Engineer: The binder covers a long, mostly helical surface of the flagellar protein FliT from Porticoccaceae, where nonpolar side chains lie among charged ones. It is a 94-residue minibinder that rests mainly on its second helix.

The target sequence is MNREQIESRERRLEQVIALSQEMLDSADRGQWDEFVSLEQRRRPDMLACFDLPVSATEAPRVRAHIEQLMALNERLTTVLQTAREESARQFRNLQKGRSAVHAYASAG

The starting design is MDEELEKKIKKYEKKEEKIEKEIKKVKKELEKLEKEEKKAEKEGKEDKKKRIEKLIRMLELNQEKLKALLGSLKIQREMVKLALEQNKKKEFKK

Backbone model:
Amino acid sequence: MNREQIESRERRLEQVIALSQEMLDSADRGQWDEFVSLEQRRRPDMLACFDLPVSATEAPRVRAHIEQLMALNERLTTVLQTAREESARQFRNLQKGRSAVHAYASAG
Amino acid sequence: MDEELEKKIKKYEKKEEKIEKEIKKVKKELEKLEKEEKKAEKEGKEDKKKRIEKLIRMLELNQEKLKALLGSLKIQREMVKLALEQNKKKEFKK
Repeated sequence: MNREQIESRERRLEQVIALSQEMLDSADRGQWDEFVSLEQRRRPDMLACFDLPVSATEAPRVRAHIEQLMALNERLTTVLQTAREESARQFRNLQKGRSAVHAYASAG
Repeated sequence: MDEELEKKIKKYEKKEEKIEKEIKKVKKELEKLEKEEKKAEKEGKEDKKKRIEKLIRMLELNQEKLKALLGSLKIQREMVKLALEQNKKKEFKK
């Protein structure tokens, strides 16, 4: 494995970490359009990071980045689970209001 | 420990399956709402069309949050798999 491939993976891992931090910030501000855009950017970089096996030479440095990213992603997962549940509740409430109006109008 | 990492992988896989099913449900509801929107447009029911458009936008955002959650879980699973592979390489050297 050459030095260019090692440096490219590290650069992409750093980008994925930075995007993950930006995603946390955007979710905290309720900026979900920005969040989605960031996730779409993050996904290809994530795939590129792991299209080649991690060598023994890279392993210690890659492990540090992995641990950092795992911590960030655990926070993202929690935020997303809360946001998902809230969004589903809001949708059900609007859909229930639509159904209630329909039912009353039909009965009347 | 490797056992703890393997448990995390299994945990993420189960969460991914739940989210994938939820994404499919949202996709079906979106298709239903899009058909209702086209019918309302064809019938000239502008107020109904606007209400359906709002529901579609809310559901599209929910779907994007679900896709982001799925991506986050897949990243976590891949990172744990990599850590497990690195642990196995160290044990092999011993």

Analyst: All the structures here are models, so every effect on binding is a prediction rather than a measurement.

Engineer: The first trial is L82F. The binder's L82, on the second helix, packs against target F50 and V54. What does a ring do there?

Analyst: Predicted affinity increases, and L82F is carried forward. F82 keeps those partners and also reaches target V62 and I66. The larger side chain probably fills this nonpolar patch more completely.

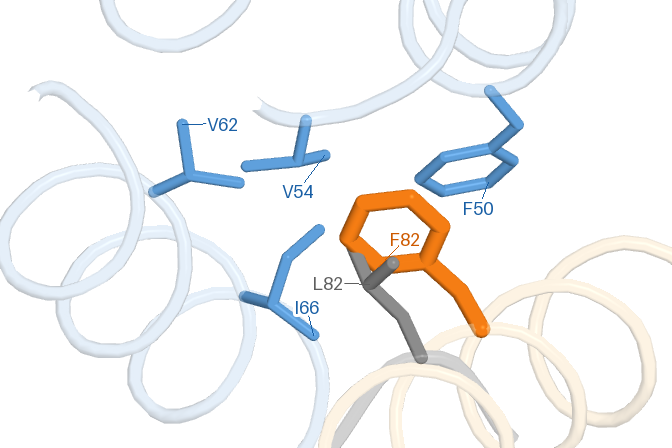
L82F with target F50, V54, V62 and I66; in the close-ups, the old side chain is gray, the new one orange and the target blue. Dashes in these pictures mark polar contacts in a single prediction; some don't hold up in repeat predictions, and the text doesn't count them.

Engineer: One turn back, the binder's E78 also lies against target F50. How does E78F compare with the current lead?

Analyst: Predicted affinity is about the same, so E78 stays. The ring meets only F50, as glutamate does, and apparently finds nothing more to cover.

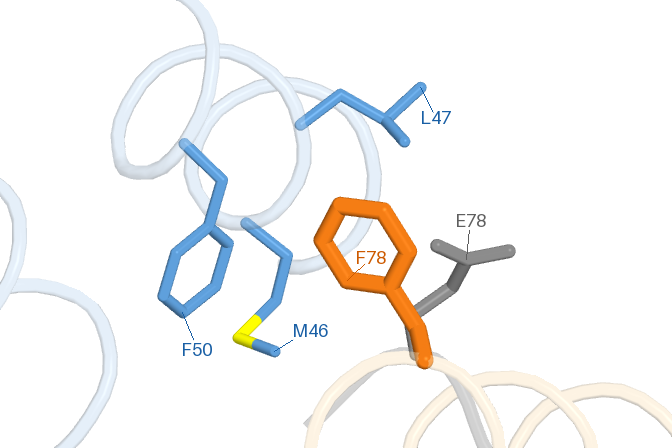
E78F with target M46, L47 and F50.

Engineer: The binder's A83, also on the second helix, has no steady contact with FliT. What about A83V?

Analyst: This mutation increases predicted affinity and joins the current lead. V83 only grazes target R63, I66 and M70, but binder M79 now reaches I66 and binder F82 reaches R63. A little extra nonpolar bulk may help its neighbors settle, although some contacts are lost elsewhere.

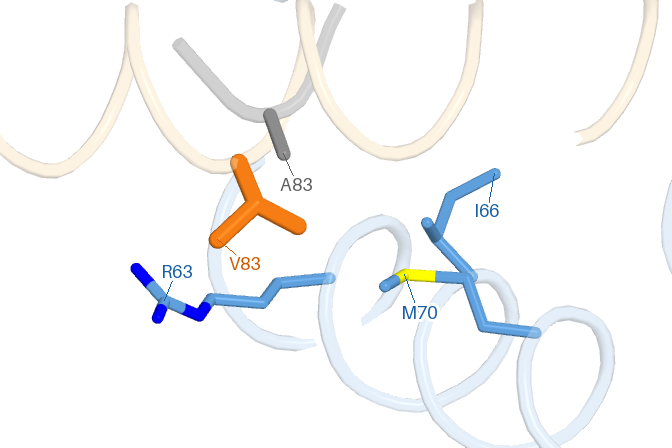
A83V with target R63, I66 and M70.

Engineer: Now L59S/K67Y, on the same helix. The binder's L59 packs on target F91, while its K67 just brushes target R43.

Analyst: Predicted affinity hardly moves, and neither is kept. S59 only skims F91, and Y67 finds no steady partner. Other binder residues also cover F91, which may cushion the loss.

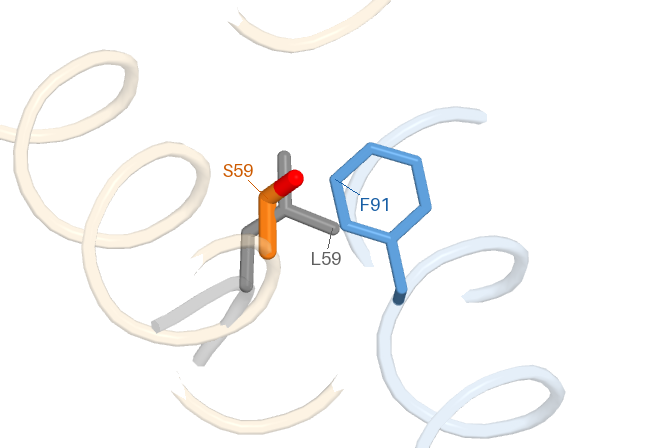
L59S with target F91.

Engineer: The binder's L55, early in the second helix, sits against target F91 and L94. What comes of L55M?

Analyst: There is no clear change in predicted affinity, so leucine remains. Methionine extends the contact to target Q95 and R98, but leaning on these polar side chains seems to add little.

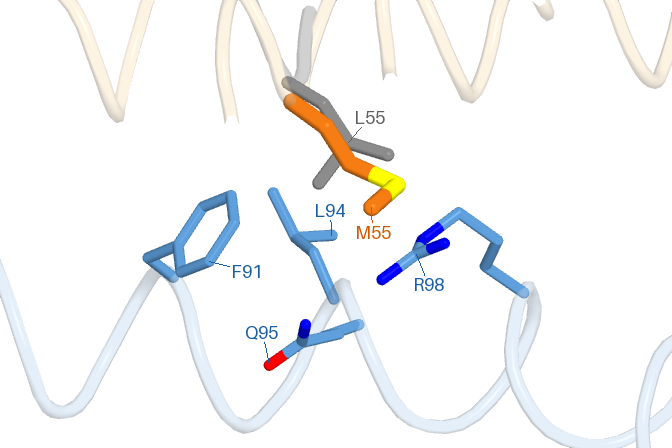
L55M with target F91, L94, Q95 and R98.

Engineer: And K67A, shortening the binder lysine that brushes target R43?

Analyst: Predicted affinity holds level, and the current lead stands. Alanine makes no steady contact, like tyrosine before it, suggesting that this position contributes little.

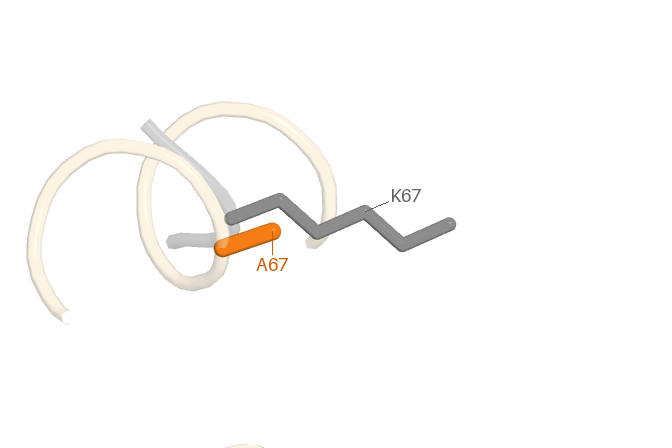
K67A, with no target residue close enough to be drawn.

Engineer: Midway along that helix, the binder's Q76 packs on target M70 and hydrogen-bonds to the M70 backbone and to target N73. How does Q76R fare?

Analyst: Predicted affinity decreases sharply, so Q76 stays. Arginine forms a salt bridge with target E74 but gives up the M70 and N73 contacts. Glutamine's compact amide can both donate and accept hydrogen bonds, and a longer, charged side chain probably cannot reproduce that fit.

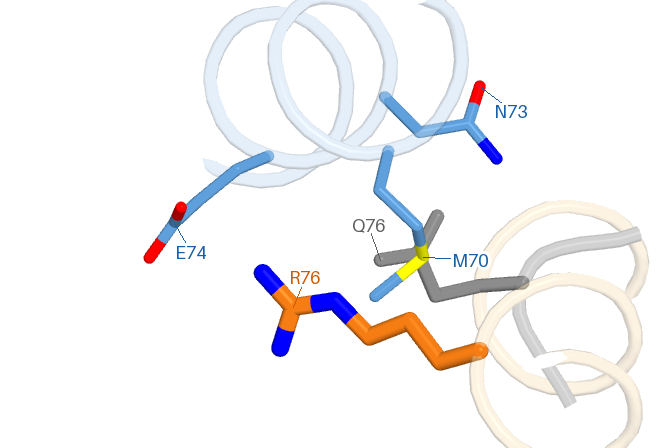
Q76R with target M70, N73 and E74.

Engineer: Next is I75T/N87W. The binder's I75 packs on target M46, and its N87, late in the second helix, hydrogen-bonds to target R63.

Analyst: The pair leaves predicted affinity essentially unchanged and is set aside. Threonine still meets M46, while tryptophan loses the hydrogen bond and only grazes R63. Either both mutations are tolerated or their effects cancel.

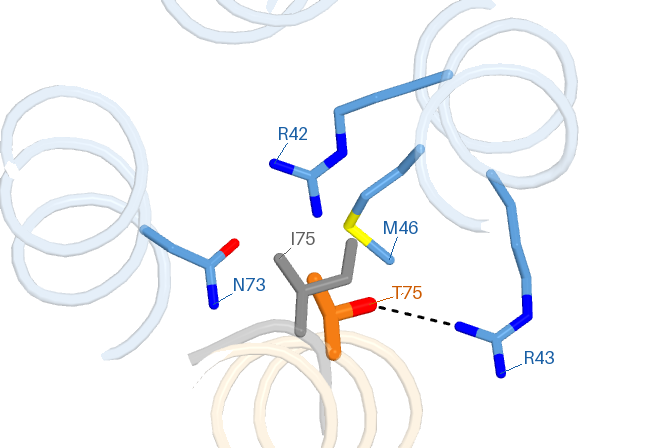
I75T with target R42, R43, M46 and N73.

Engineer: In the current lead, the binder's F82 touches target F50, V54, V62, R63 and I66. What happens with F82M?

Analyst: A decrease in predicted affinity follows, and phenylalanine is retained. Methionine keeps F50, V54 and I66 but loses V62 and R63. Together with the leucine result, this suggests that a broad ring fills the site better than an aliphatic chain.

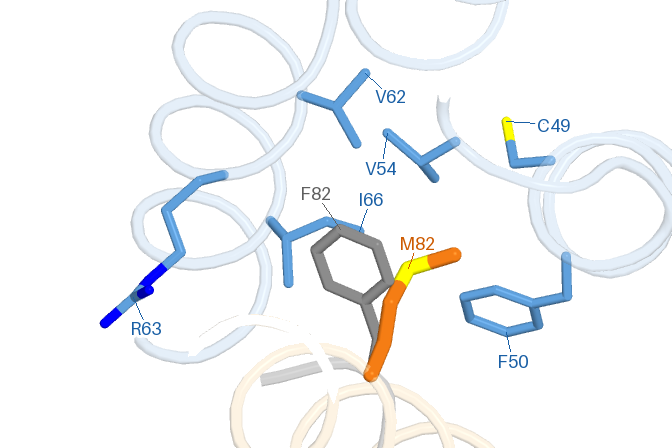
F82M with target C49, F50, V54, V62, R63 and I66.

Engineer: Consider E29Q/L55K. The binder's E29, on the first helix, hydrogen-bonds to target Q95, and its L55 packs on target F91 and L94.

Analyst: Predicted affinity stays about where it is, and the current lead is unchanged. Q29 loses the bond and just brushes F91. K55 leaves F91, packs on L94 and hydrogen-bonds to Q95, though it sits near the like charge of target R98. Gains and losses may balance.

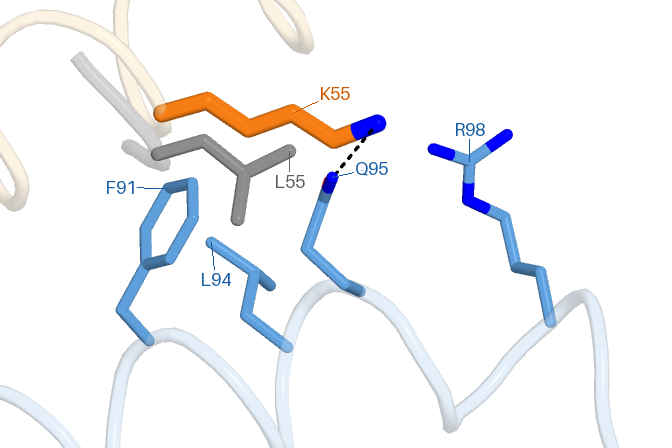
L55K with target F91, L94, Q95 and R98.

Engineer: The binder's V83 lightly touches target R63, I66 and M70. What does V83D do?

Analyst: It brings a large decrease in predicted affinity, so valine stays. Aspartate forms a salt bridge with R63, but probably pays heavily to shed water beside nonpolar I66 and M70. Binder Q76 also loses its hydrogen bond to target N73.

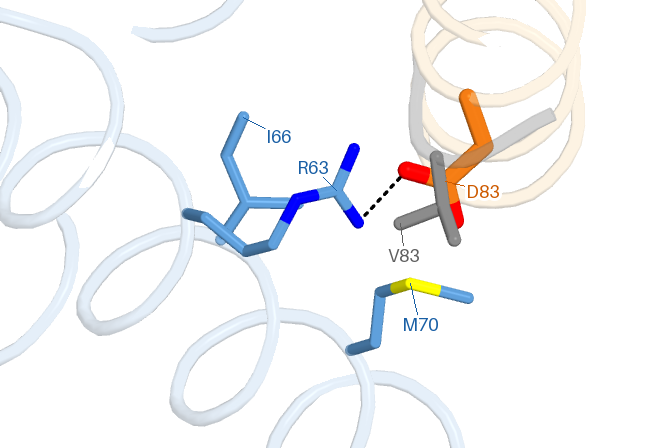
V83D with target R63, I66 and M70.

Engineer: Now K65L/S72V, in the middle of the second helix. The binder's K65 packs on target W32, L80, A83 and R84 and hydrogen-bonds to target S87. Its S72 hydrogen-bonds to target N73 and T77.

Analyst: Predicted affinity increases, and both mutations enter the current lead. Those hydrogen bonds disappear; L65 packs on target W32, A83 and R84, and V72 on target L80. Nonpolar side chains may suit this stretch because they are cheaper to bury, and leucine removes a positive charge near R84. Neither mutation appears alone, so the credit cannot be divided.

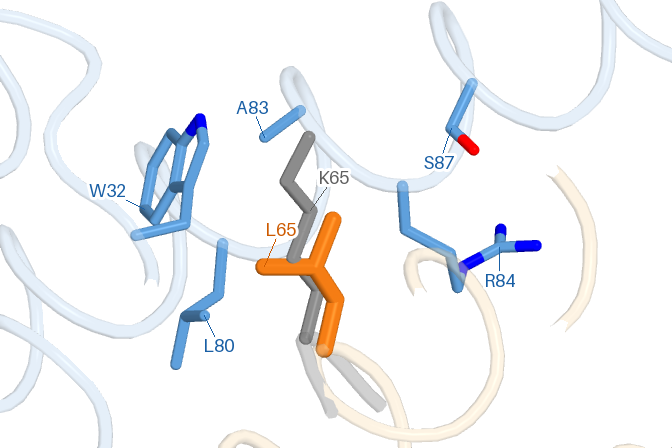
K65L with target W32, L80, A83, R84 and S87.

Engineer: What about L55M/N87Q? The binder's L55 now rests on target F91, L94 and Q95, and its N87 still hydrogen-bonds to target R63.

Analyst: Predicted affinity is much the same, and neither is adopted. M55 keeps leucine's partners, while Q87 has no steady contact. As with the tryptophan variant, losing the bond to R63 appears tolerable.

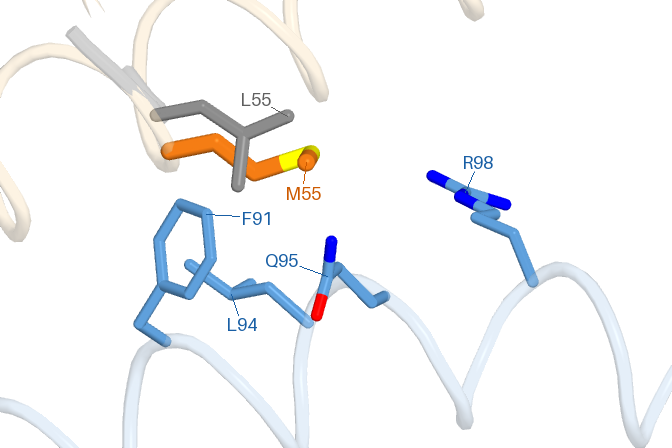
L55M with target F91, L94, Q95 and R98.

Engineer: Late in the second helix, the binder's Q86 packs on V54, in a target loop, and hydrogen-bonds to its backbone. How does Q86L compare?

Analyst: No real shift in predicted affinity appears, so glutamine remains. Leucine packs on V54 and target R63, perhaps making up for the lost hydrogen bond and for contacts lost by the binder's tail.

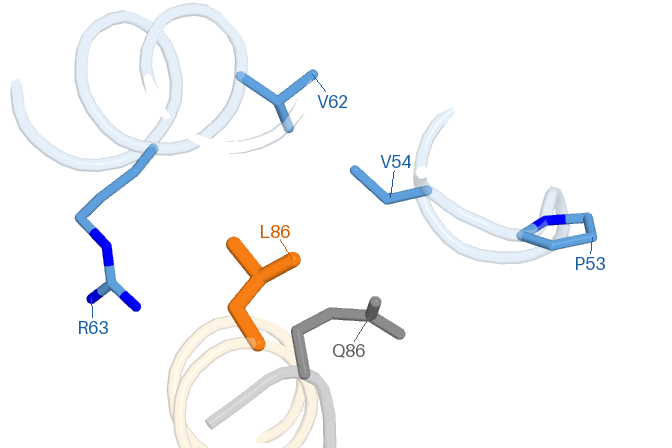
Q86L with target P53, V54, V62 and R63.

Engineer: The binder's M79 nestles among target M46, F50, L69, M70 and N73. What is the effect of M79L?

Analyst: Predicted affinity is comparable, and M79 stays. Leucine exchanges N73 for target I66 and keeps the rest, so either nonpolar side chain seems to fit this pocket.

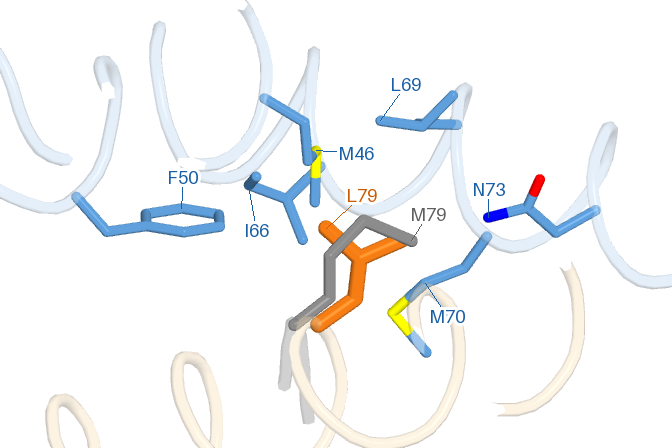
M79L with target M46, F50, I66, L69, M70 and N73.

Engineer: Take K15F/K54R. The binder's K15, on the first helix, has no steady target contact, and its K54, on the second, lies against target L94.

Analyst: Predicted affinity barely changes, and both lysines remain. F15 reaches target Q81, and R54 still meets L94. These peripheral contacts may be too exposed to matter much.

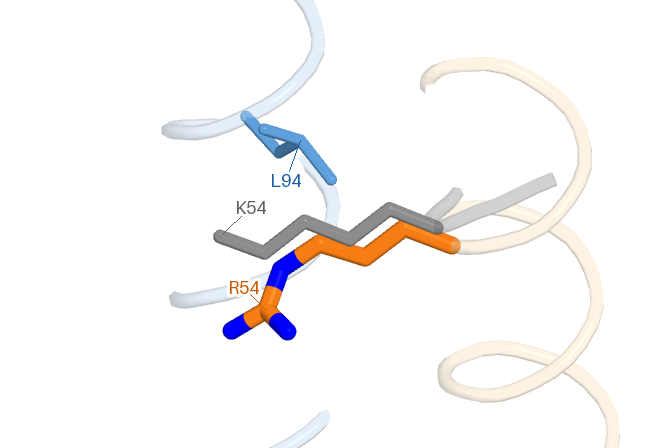
K54R with target L94.

Engineer: Which design is best overall?

Analyst: The one carrying K65L/S72V/L82F/A83V. Its predicted affinity is far higher than the starting design's, and its interface is modeled with confidence.

Its sequence is MDEELEKKIKKYEKKEEKIEKEIKKVKKELEKLEKEEKKAEKEGKEDKKKRIEKLIRMLELNQELLKALLGVLKIQREMVKFVLEQNKKKEFKK

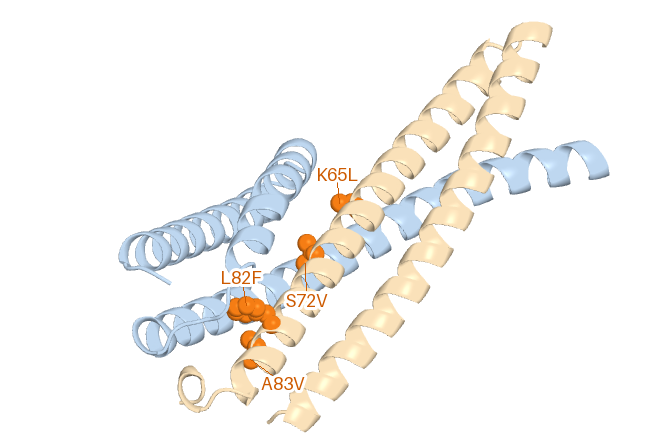
The final complex, with the target pale blue, the binder pale orange and side chains that differ from the start as orange spheres.

Engineer: So what does this target want from a binder?

Analyst: The predictions favor a helix with a largely nonpolar face and a well-placed polar anchor. They favor an aromatic ring at binder position 82, against target F50, V54 and I66, with valine beside it at 83 and methionine or leucine at 79. Binder L65 and V72 are favored as a pair, covering target W32, L80 and R84. The anchor is binder Q76, hydrogen-bonded to target N73 and the backbone of target M70.

Binder L55, M58 and L59 cover the patch around target F91 and L94, though the substitutions at 55 and 59 make little predicted difference, as do those at 67, 78, 86 and 87. The models argue against replacing the ring at 82 with an aliphatic chain, and most strongly against arginine at 76 or aspartate at 83, where predicted affinity decreases sharply despite a new salt bridge.